# Nanobody mutations against a SnoaL-like domain protein

The target is a SnoaL-like domain protein from Roseobacteraceae.

Target sequence: MSDAIIQFFAAWGMEDAEARATSIRDSVAPAFHYLDPRTPEPISSFDDLVAYVAMYTQFAPGASAEVRNLSETSGHFRATVAFCMADGQVQMGQYFIECDTDNRPLRLIGFAGLGDPA

Starting nanobody, numbered sequentially along the chain: QVQLVESGGGLVQAGGSLRLSCAASGRTESIAIMAWFRRAPGKEREFVAAIFIKSGTAYYTDSVKGRFTISRDHAKNTVSLQMNSLRPEDTAVYYCAAVDLLSNGTLKIDSWGQGTRVTVSA

Predicted starting complex, target first:
Amino acid sequence: MSDAIIQFFAAWGMEDAEARATSIRDSVAPAFHYLDPRTPEPISSFDDLVAYVAMYTQFAPGASAEVRNLSETSGHFRATVAFCMADGQVQMGQYFIECDTDNRPLRLIGFAGLGDPA
Amino acid sequence: QVQLVESGGGLVQAGGSLRLSCAASGRTESIAIMAWFRRAPGKEREFVAAIFIKSGTAYYTDSVKGRFTISRDHAKNTVSLQMNSLRPEDTAVYYCAAVDLLSNGTLKIDSWGQGTRVTVSA
């Protein structure tokens, strides 16, 4: 069930561009919408999503992303993701994820940090 | 071929602001991404920010997040970099780049501008 979410974020660390693009395509729903704090408009084309992830991997060599926690409520997920740099720095984020009936991410909305309470 | 012309560089005090512009001309229809890179004295060129031309999606290197804003003007084929809260470490020559997304998912820089100098004084 959560395999597609894990696969999507694992692609952020793949150096082989063709394999990365294939992994992204295989993980997200065809009609997906992706948002995070860096995207003023939703990304909803596969080419734009591939290019967006490529900006991370090509301009931060050795960087990766790892799902550290995943919880579910009725087909909606909160994913805690660690964005790991080659120098050991880690930036935490959380994603709200809705999946389609084939359990592929249909809507991904990212938030910076862990939501500090004040 | 795409030609890129940067403008807006100059001398500014720390804490100040500058706005860089990059005008694209020529065969611009294939440009997927416009990006800013910079080269500080004695250092290699580094990525600063990028914008996806069709969607307006922006991506920033960590050291400029929250201080720099990349934006586009569809009508003029221009991309701007608003630089706020400038620091001496931001001193560099800033270059505009046109970036293609190849069918295999590789980003390829198609064209570079000549660069515009930004100097941030203490």
């Amino acid at each position: 069930m959560s395999d597609a979410i894990i696969q999507f974020f694992a692609a952020w660390g793949m150096e082989d561009a063709e394999a990365r693009a294939t992994s992204i395509r295989d993980s997200v729903a065809p009609a997906f919408h992706y948002l995070d704090p860096r995207t003023p408009e939703p990304i909803s084309s596969f080419d734009d999503l591939v290019a967006y992830v490529a900006m991370y991997t090509q301009f931060a060599p050795g960087a990766s992303a790892e799902v550290r926690n995943l919880s579910e409520t009725s087909g909606h997920f909160r994913a805690t993701v660690a964005f790991c740099m080659a120098d050991g720095q880690v930036q935490m984020g959380q994603y709200f994820i809705e999946c389609d009936t084939d359990n592929r991410p249909l809507r991904l909305i990212g938030f910076a940090g862990l939501g500090d309470p004040a | 071929q795409v030609q890129l012309v940067e403008s807006g560089g100059g001398l500014v005090q720390a804490g100040g602001s500058l706005r860089l512009s990059c005008a694209a001309s020529g065969r611009t229809e294939s440009i997927a991404i416009m990006a800013w890179f910079r080269r500080a004295p004695g250092k290699e060129r580094e990525f600063v920010a990028a914008i996806f031309i069709k969607s307006g999606t922006a991506y920033y290197t960590d050291s400029v997040k929250g201080r720099f804003t990349i934006s586009r003007d569809h009508a003029k084929n221009t991309v701007s970099l608003q630089m706020n809260s400038l620091r001496p470490e931001d001193t560099a020559v800033y270059y505009c780049a046109a970036v293609d997304l190849l069918s295999n998912g590789t980003l390829k820089i198609d064209s570079w501008g000549q660069g515009t100098r930004v100097t941030v004084s203490a």

All structures here are computed models of the complex, and all outcomes are predictions drawn from them, not measurements.

## The CDR3 loop and position 59 of CDR2

Problem: In round 1, what does the binder's CDR3 mutation Leu101→Tyr do?

Solution: The modelled interface deteriorates, and the starting design remains the running best. Leu101 rests against Asp47 and Ala51 on a target helix. The tyrosine variant cannot be placed reliably, so its contacts are unknown, though the larger ring may fit this spot less well.

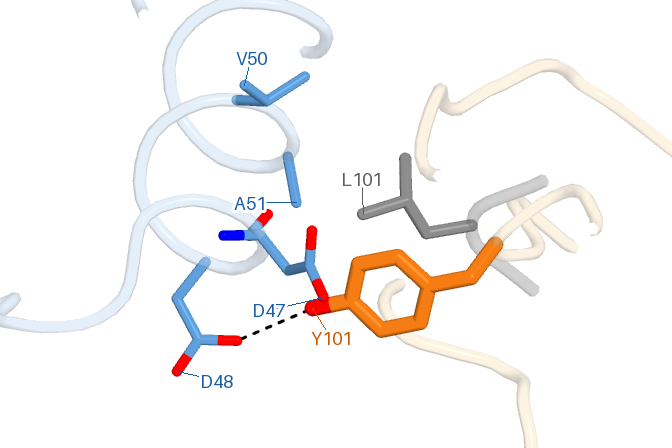
Leu101→Tyr, with the old side chain in gray, the new one in orange, and target residues Asp47, Asp48, Val50 and Ala51 in blue. In every panel, a dashed line is a polar contact in that particular model; the text follows the consensus of the predictions, so the two can differ.

Problem: How does Thr106→Glu, also in CDR3, fare in round 2?

Solution: The modelled interface improves greatly, and Glu106 is carried forward. Threonine only grazes the target's Ala17 and Gln58, whereas glutamate settles against Ala17. Elsewhere, binder Lys65 gains a hydrogen bond to the backbone of target Pro37, and binder Leu107 stops packing against target Gln58. Glutamate forms no salt bridge, and these modest shifts do not readily explain so large a gain.

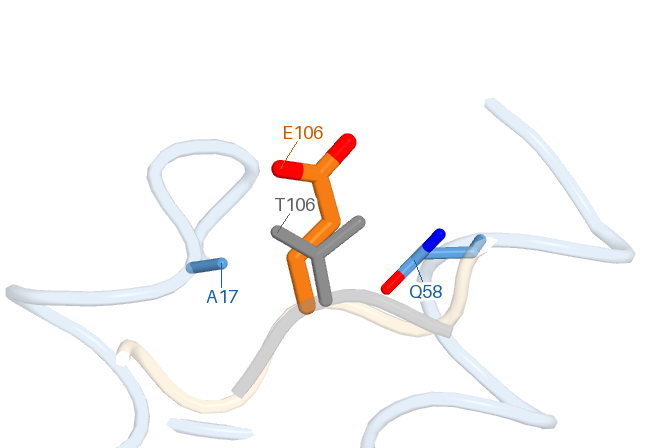
Thr106→Glu beside the target's Ala17 and Gln58.

Problem: Round 3 makes Tyr59→Leu in the binder's CDR2. What follows?

Solution: The modelled interface holds about steady, so the running best keeps tyrosine. Its ring lies against the target's Thr39, Tyr52 and Met55. Leucine retains Tyr52 and Met55 but misses Thr39, and binder Lys65 no longer leans on target Arg38. A nonaromatic hydrophobic side chain appears able to do most of the work here.

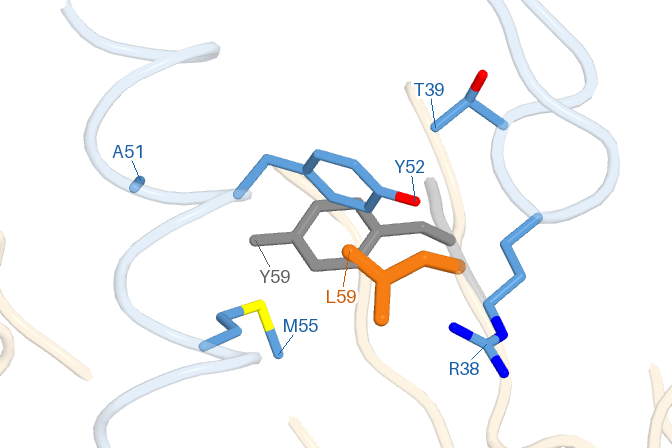
Tyr59→Leu among target residues including Thr39, Tyr52 and Met55.

Problem: What happens in round 4, with Leu107→Arg in CDR3?

Solution: The modelled interface deteriorates sharply, and the mutation is dropped. Leu107 sits among the target's Ala51, Ala54, Met55 and Phe59, with a backbone hydrogen bond to Gln58. No dependable arrangement emerges for the arginine variant. A likely reason is that this nonpolar patch offers a charged group nothing to replace the water it would shed.

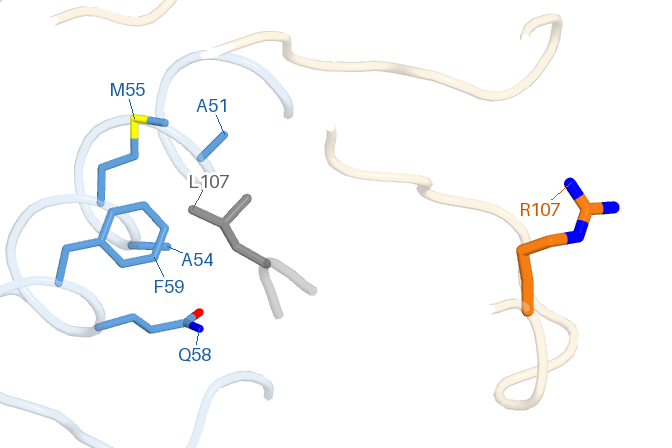
Leu107→Arg, laid onto the earlier design's pose, with the target's Ala51, Ala54, Met55, Gln58 and Phe59.

Problem: How does the binder respond to Tyr59→Lys in round 5?

Solution: Its modelled interface deteriorates, and Tyr59 stays. Like leucine, lysine keeps the target's Tyr52 and Met55, gives up Thr39, and costs binder Lys65 its contact with target Arg38. This time the backbone hydrogen bond between binder Tyr60 and target Arg38 also goes, although binder Phe52 gains target Met55. Since leucine is tolerated, the trouble probably lies in that lost bond or in placing a charge beside hydrophobic residues.

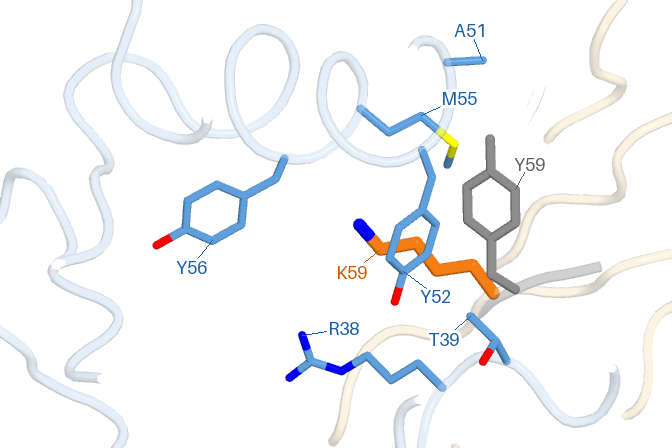
Tyr59→Lys near the target's Arg38, Thr39, Tyr52 and Met55.

## The target around Asp47, Asp48 and Ala17

Problem: In round 6, what comes of Ala32→Phe in the binder's CDR1?

Solution: The modelled interface improves, and Phe32 joins Glu106 in the running best. Alanine makes no lasting contact, while the phenyl ring reaches the target's Asp47 and Ala51. The larger side chain seems to cover helix surface that a methyl group leaves open, outweighing the loss of packing between binder Lys65 and target Arg38.

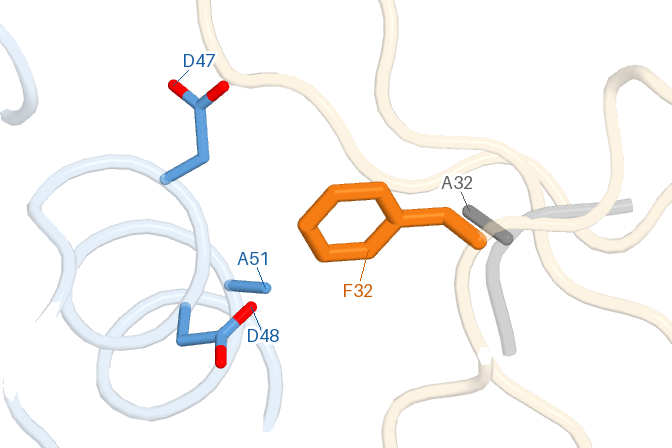
Ala32→Phe with the target's Asp47, Asp48 and Ala51.

Problem: Round 7 tries Glu106→Gly in CDR3. What is the effect?

Solution: The modelled interface is essentially unchanged, and the running best retains Glu106. Glutamate's packing against target Ala17 gives way to glancing contact with Ala17, Arg20 and Gln58. Because having no side chain does about as well, the gain in round 2 may owe more to removing threonine, whose branched side chain can restrict a loop's shape, than to adding an acid.

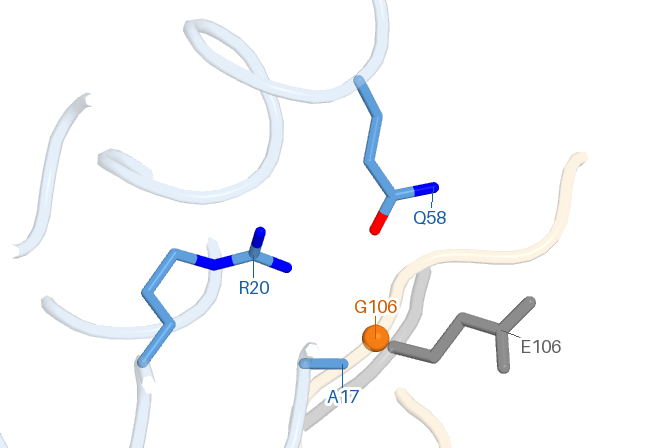
Glu106→Gly beside target residues Ala17, Arg20 and Gln58.

Problem: What does Leu101→Ser in CDR3 bring in round 8?

Solution: The modelled interface deteriorates severely, so leucine is kept. Small, polar serine has no stable contact where leucine covers the target's Asp47 and Ala51. Other contacts shift as well: binder Leu102 picks up target Asp47 and Val50, and binder Ile33 replaces binder Phe47 against target Met55. Binder Tyr60 loses both its backbone bond to target Arg38 and its contact with Pro40. Such widespread changes suggest that Leu101 helps seat the whole nanobody.

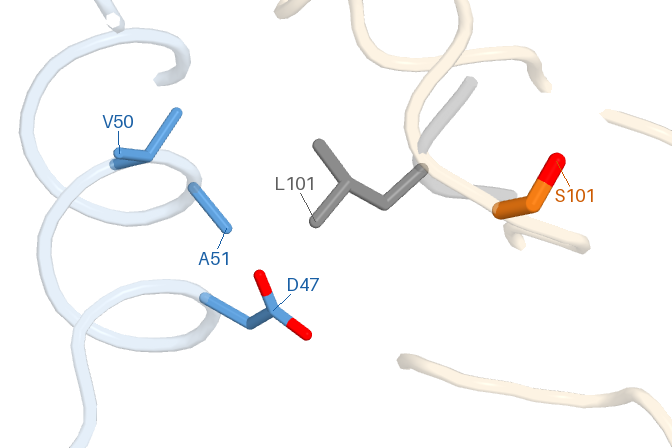
Leu101→Ser with the target's Asp47, Val50 and Ala51.

Problem: How does Phe52→Asn in the binder's CDR2 turn out in round 9?

Solution: The modelled interface deteriorates, and the running best stands. The ring's packing against target Asp48 becomes a hydrogen bond, but binder Ser55 loses its own bond to that residue. Binder Tyr59 also parts from target Thr39, and binder Tyr60 from the backbone of target Arg38, while binder Leu107 gains target Phe59. Asparagine apparently just exchanges one hydrogen bond to Asp48 for another, at the cost of a broad aromatic surface.

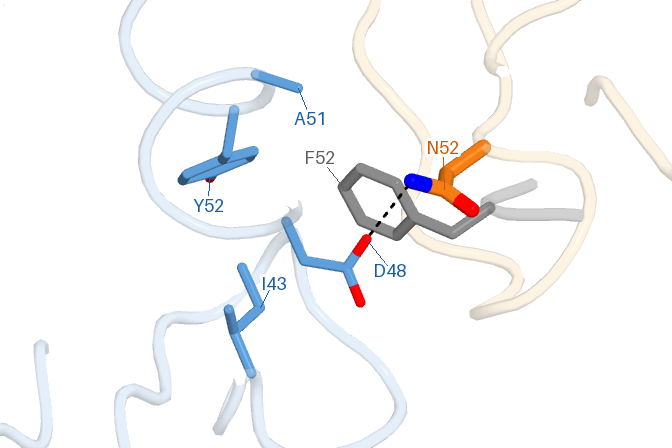
The binder's Phe52→Asn among the target's Ile43, Asp48, Ala51 and Tyr52.

Problem: What results from Phe32→Arg in CDR1 in round 10?

Solution: With arginine, the modelled interface deteriorates, so Phe32 remains. Arginine forms a salt bridge with target Asp47 but does not reproduce the ring's packing against Asp47 and Ala51. Charged groups must give up favorable contacts with water in order to pair, which may be why the bridge is worth less than the ring.

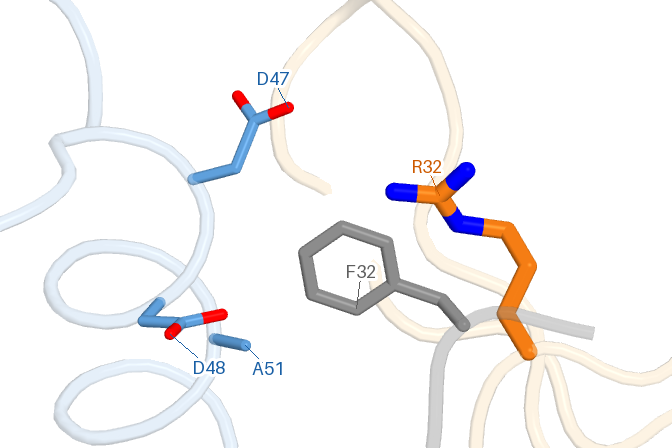
Phe32→Arg beside the target's Asp47, Asp48 and Ala51.

## CDR3 along the target's helices

Problem: Round 11 introduces Asn104→Phe in CDR3. How does the design fare?

Solution: Its modelled interface deteriorates markedly, and asparagine is retained. The backbone of Asn104 hydrogen-bonds to the backbone of target Glu18. Phenylalanine lies against Glu18 without that bond, and a new contact between binder Phe52 and target Tyr52 does not compensate. Asparagine readily adopts turn conformations that are awkward for most residues, so it may hold the loop in the shape the bond requires.

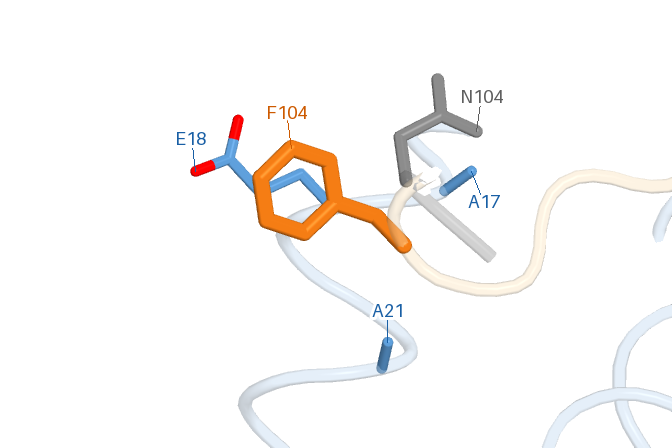
Asn104→Phe with target residues Ala17, Glu18 and Ala21.

Problem: In round 12, what does Leu101→Tyr do in a binder that now carries Phe32 and Glu106?

Solution: Once again the modelled interface deteriorates, and Leu101 stays. Tyrosine keeps leucine's contacts with target Asp47 and Ala51, reaches Val50 and hydrogen-bonds to Asp47, while binder Phe52 gains target Tyr52. These contacts do not explain the decline, and they show that touching more of the target need not give a better prediction.

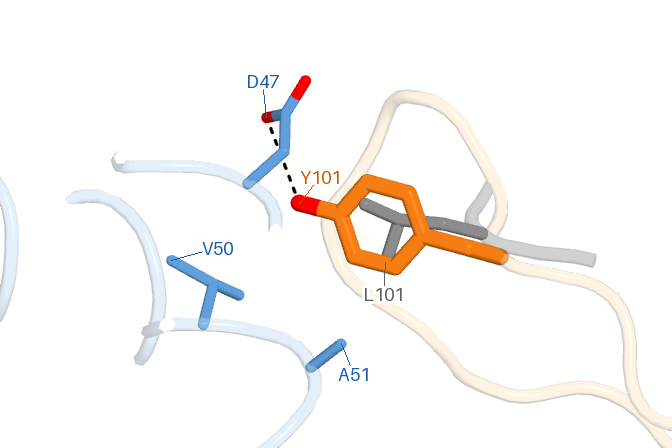
Leu101→Tyr next to the target's Asp47, Val50 and Ala51.

Problem: What is the outcome of Glu106→His in CDR3 in round 13?

Solution: The modelled interface deteriorates, leaving Glu106 in place. Where glutamate rests on target Ala17, histidine lies against Gln58 and hydrogen-bonds to it, and binder Lys65 regains target Arg38. No clear cause appears in these contacts. Given that glutamate and glycine both outdo threonine and histidine, bulk near the backbone may be unwelcome here.

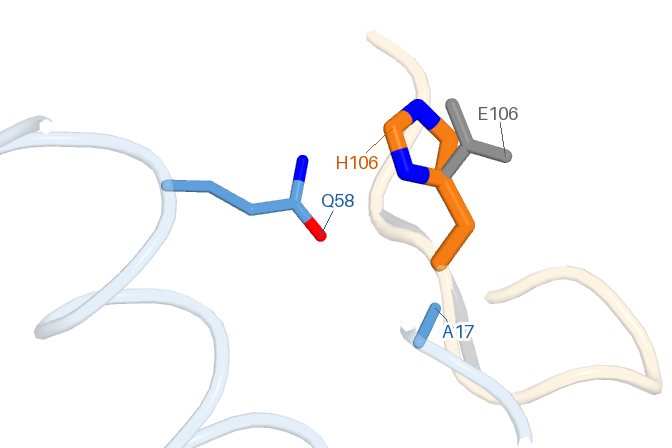
Glu106→His with the target's Ala17 and Gln58.

## The helical face from Asp47 to Phe59

Problem: How does Val99→Ile in the binder's CDR3 play out in round 14?

Solution: The modelled interface improves, and Ile99 enters the running best alongside Phe32 and Glu106. Valine has no persistent contact with the target, and isoleucine, one carbon larger, just brushes its Met55. Binder Phe52 gains target Tyr52, while binder Phe37 loses target Phe59. With so light a direct contact, the benefit may come partly from how the binder's own loops fit together.

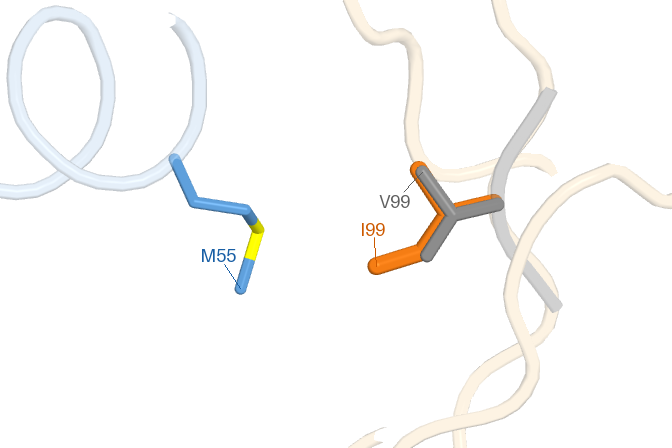
Val99→Ile near the target's Met55.

Problem: Round 15 makes Phe32→Lys in CDR1. What happens?

Solution: The modelled interface deteriorates steeply, and phenylalanine is kept. The ring, which now covers the target's Asp47, Asp48 and Ala51, is traded for a salt bridge to Asp47. Binder Tyr59 loses target Thr39, and binder Tyr60 its backbone bond to target Arg38. The binder's Phe37, Ala50 and Phe52 gain the target's Phe59, Met55 and Ala51, respectively, without making up the difference. As with arginine, charge pairing seems a poor substitute for packing.

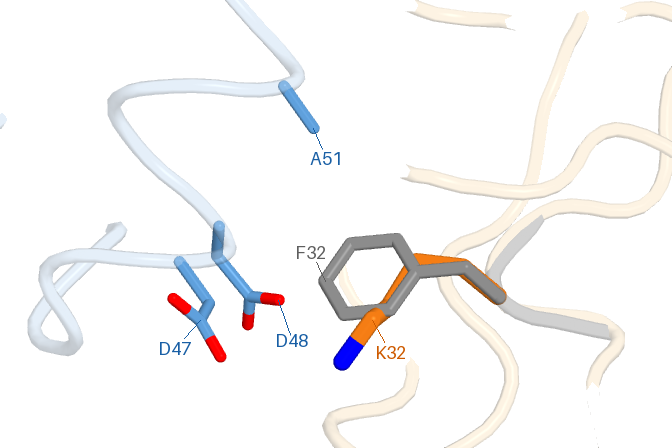
Phe32→Lys with target residues Asp47, Asp48 and Ala51.

Problem: What does Leu107→His in CDR3 do in round 16?

Solution: The modelled interface deteriorates greatly, and the mutation is set aside. In the running best, leucine nestles against the target's Ala51, Ala54 and Met55 and has a backbone hydrogen bond to Gln58. The histidine variant's placement is too uncertain to show contacts. Its flat, polar ring is probably a poor match for methyl groups and methionine.

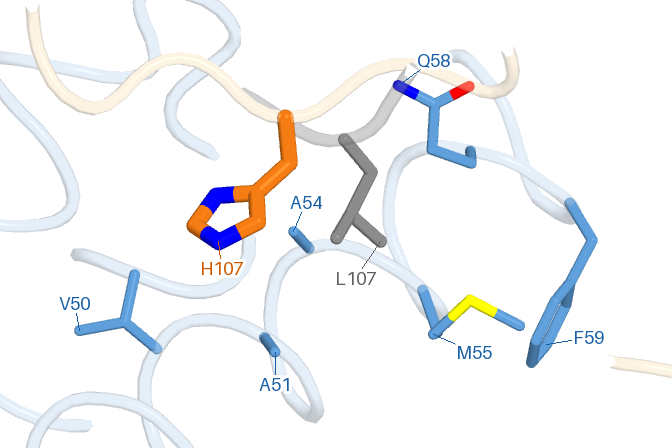
Leu107→His among target residues including Ala51, Ala54, Met55 and Gln58.

Problem: In round 17, how does the binder fare with Leu107→Trp?

Solution: Here too the modelled interface deteriorates sharply, and Leu107 remains. No trustworthy complex emerges to compare with leucine's fit against the target's Ala51, Ala54 and Met55. Tryptophan is largely hydrophobic, so the result suggests that size and shape matter at this patch as well as polarity.

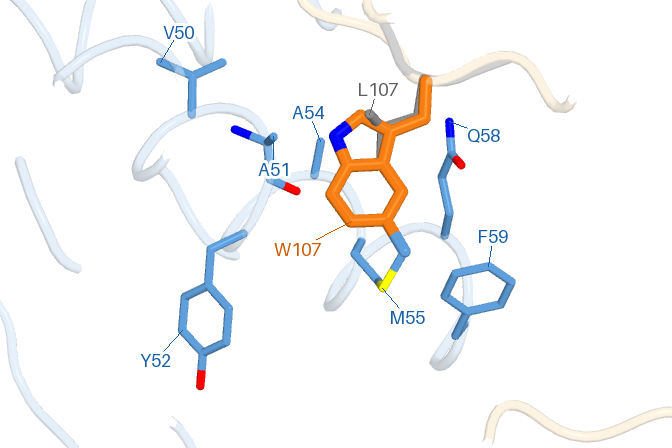
Leu107→Trp with target residues including Ala51, Ala54, Met55 and Phe59.

## The whole interface

The best design overall carries Ala32→Phe, Val99→Ile and Thr106→Glu. Its modelled interface is greatly improved over the start and is predicted with confidence.

Final sequence: QVQLVESGGGLVQAGGSLRLSCAASGRTESIFIMAWFRRAPGKEREFVAAIFIKSGTAYYTDSVKGRFTISRDHAKNTVSLQMNSLRPEDTAVYYCAAIDLLSNGELKIDSWGQGTRVTVSA

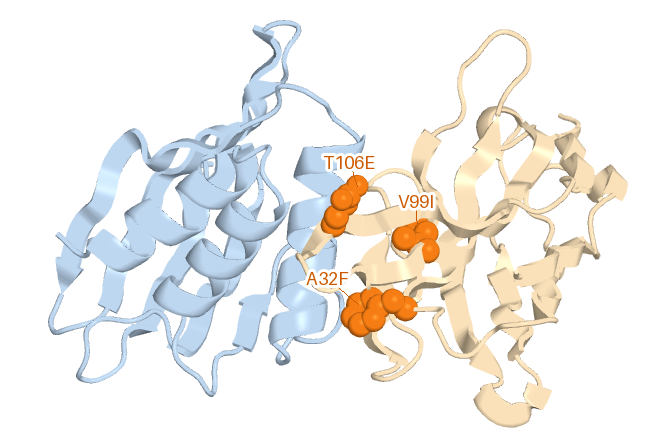
The whole final complex, with the target in pale blue, the binder in pale orange, and the side chains that differ from the start as orange spheres.

The predictions favor a binder that covers the target's helical face, from Asp47 to Phe59, with hydrophobic side chains of suitable size. Leucine is preferred at binder position 107, against target Ala51, Ala54 and Met55, and at position 101, against target Asp47 and Ala51. Phenylalanine is preferred at binder positions 32 and 52, even though both face acidic residues, and isoleucine does better than valine at 99.

Around this core, the favored design makes backbone hydrogen bonds from binder Asn104 to target Glu18 and from binder Tyr60 to target Arg38, which also forms a salt bridge with binder Asp62. Binder position 59 accepts tyrosine or leucine, and position 106 accepts glutamate or glycine.

The predictions disfavor positive charge at binder positions 32, 59 and 107, histidine or tryptophan at 107, serine or tyrosine at 101, asparagine at 52, phenylalanine at 104, and threonine or histidine at 106. On this surface, they favor keeping well-fitted nonpolar packing and existing backbone bonds over trading them for a new salt bridge or side-chain hydrogen bond.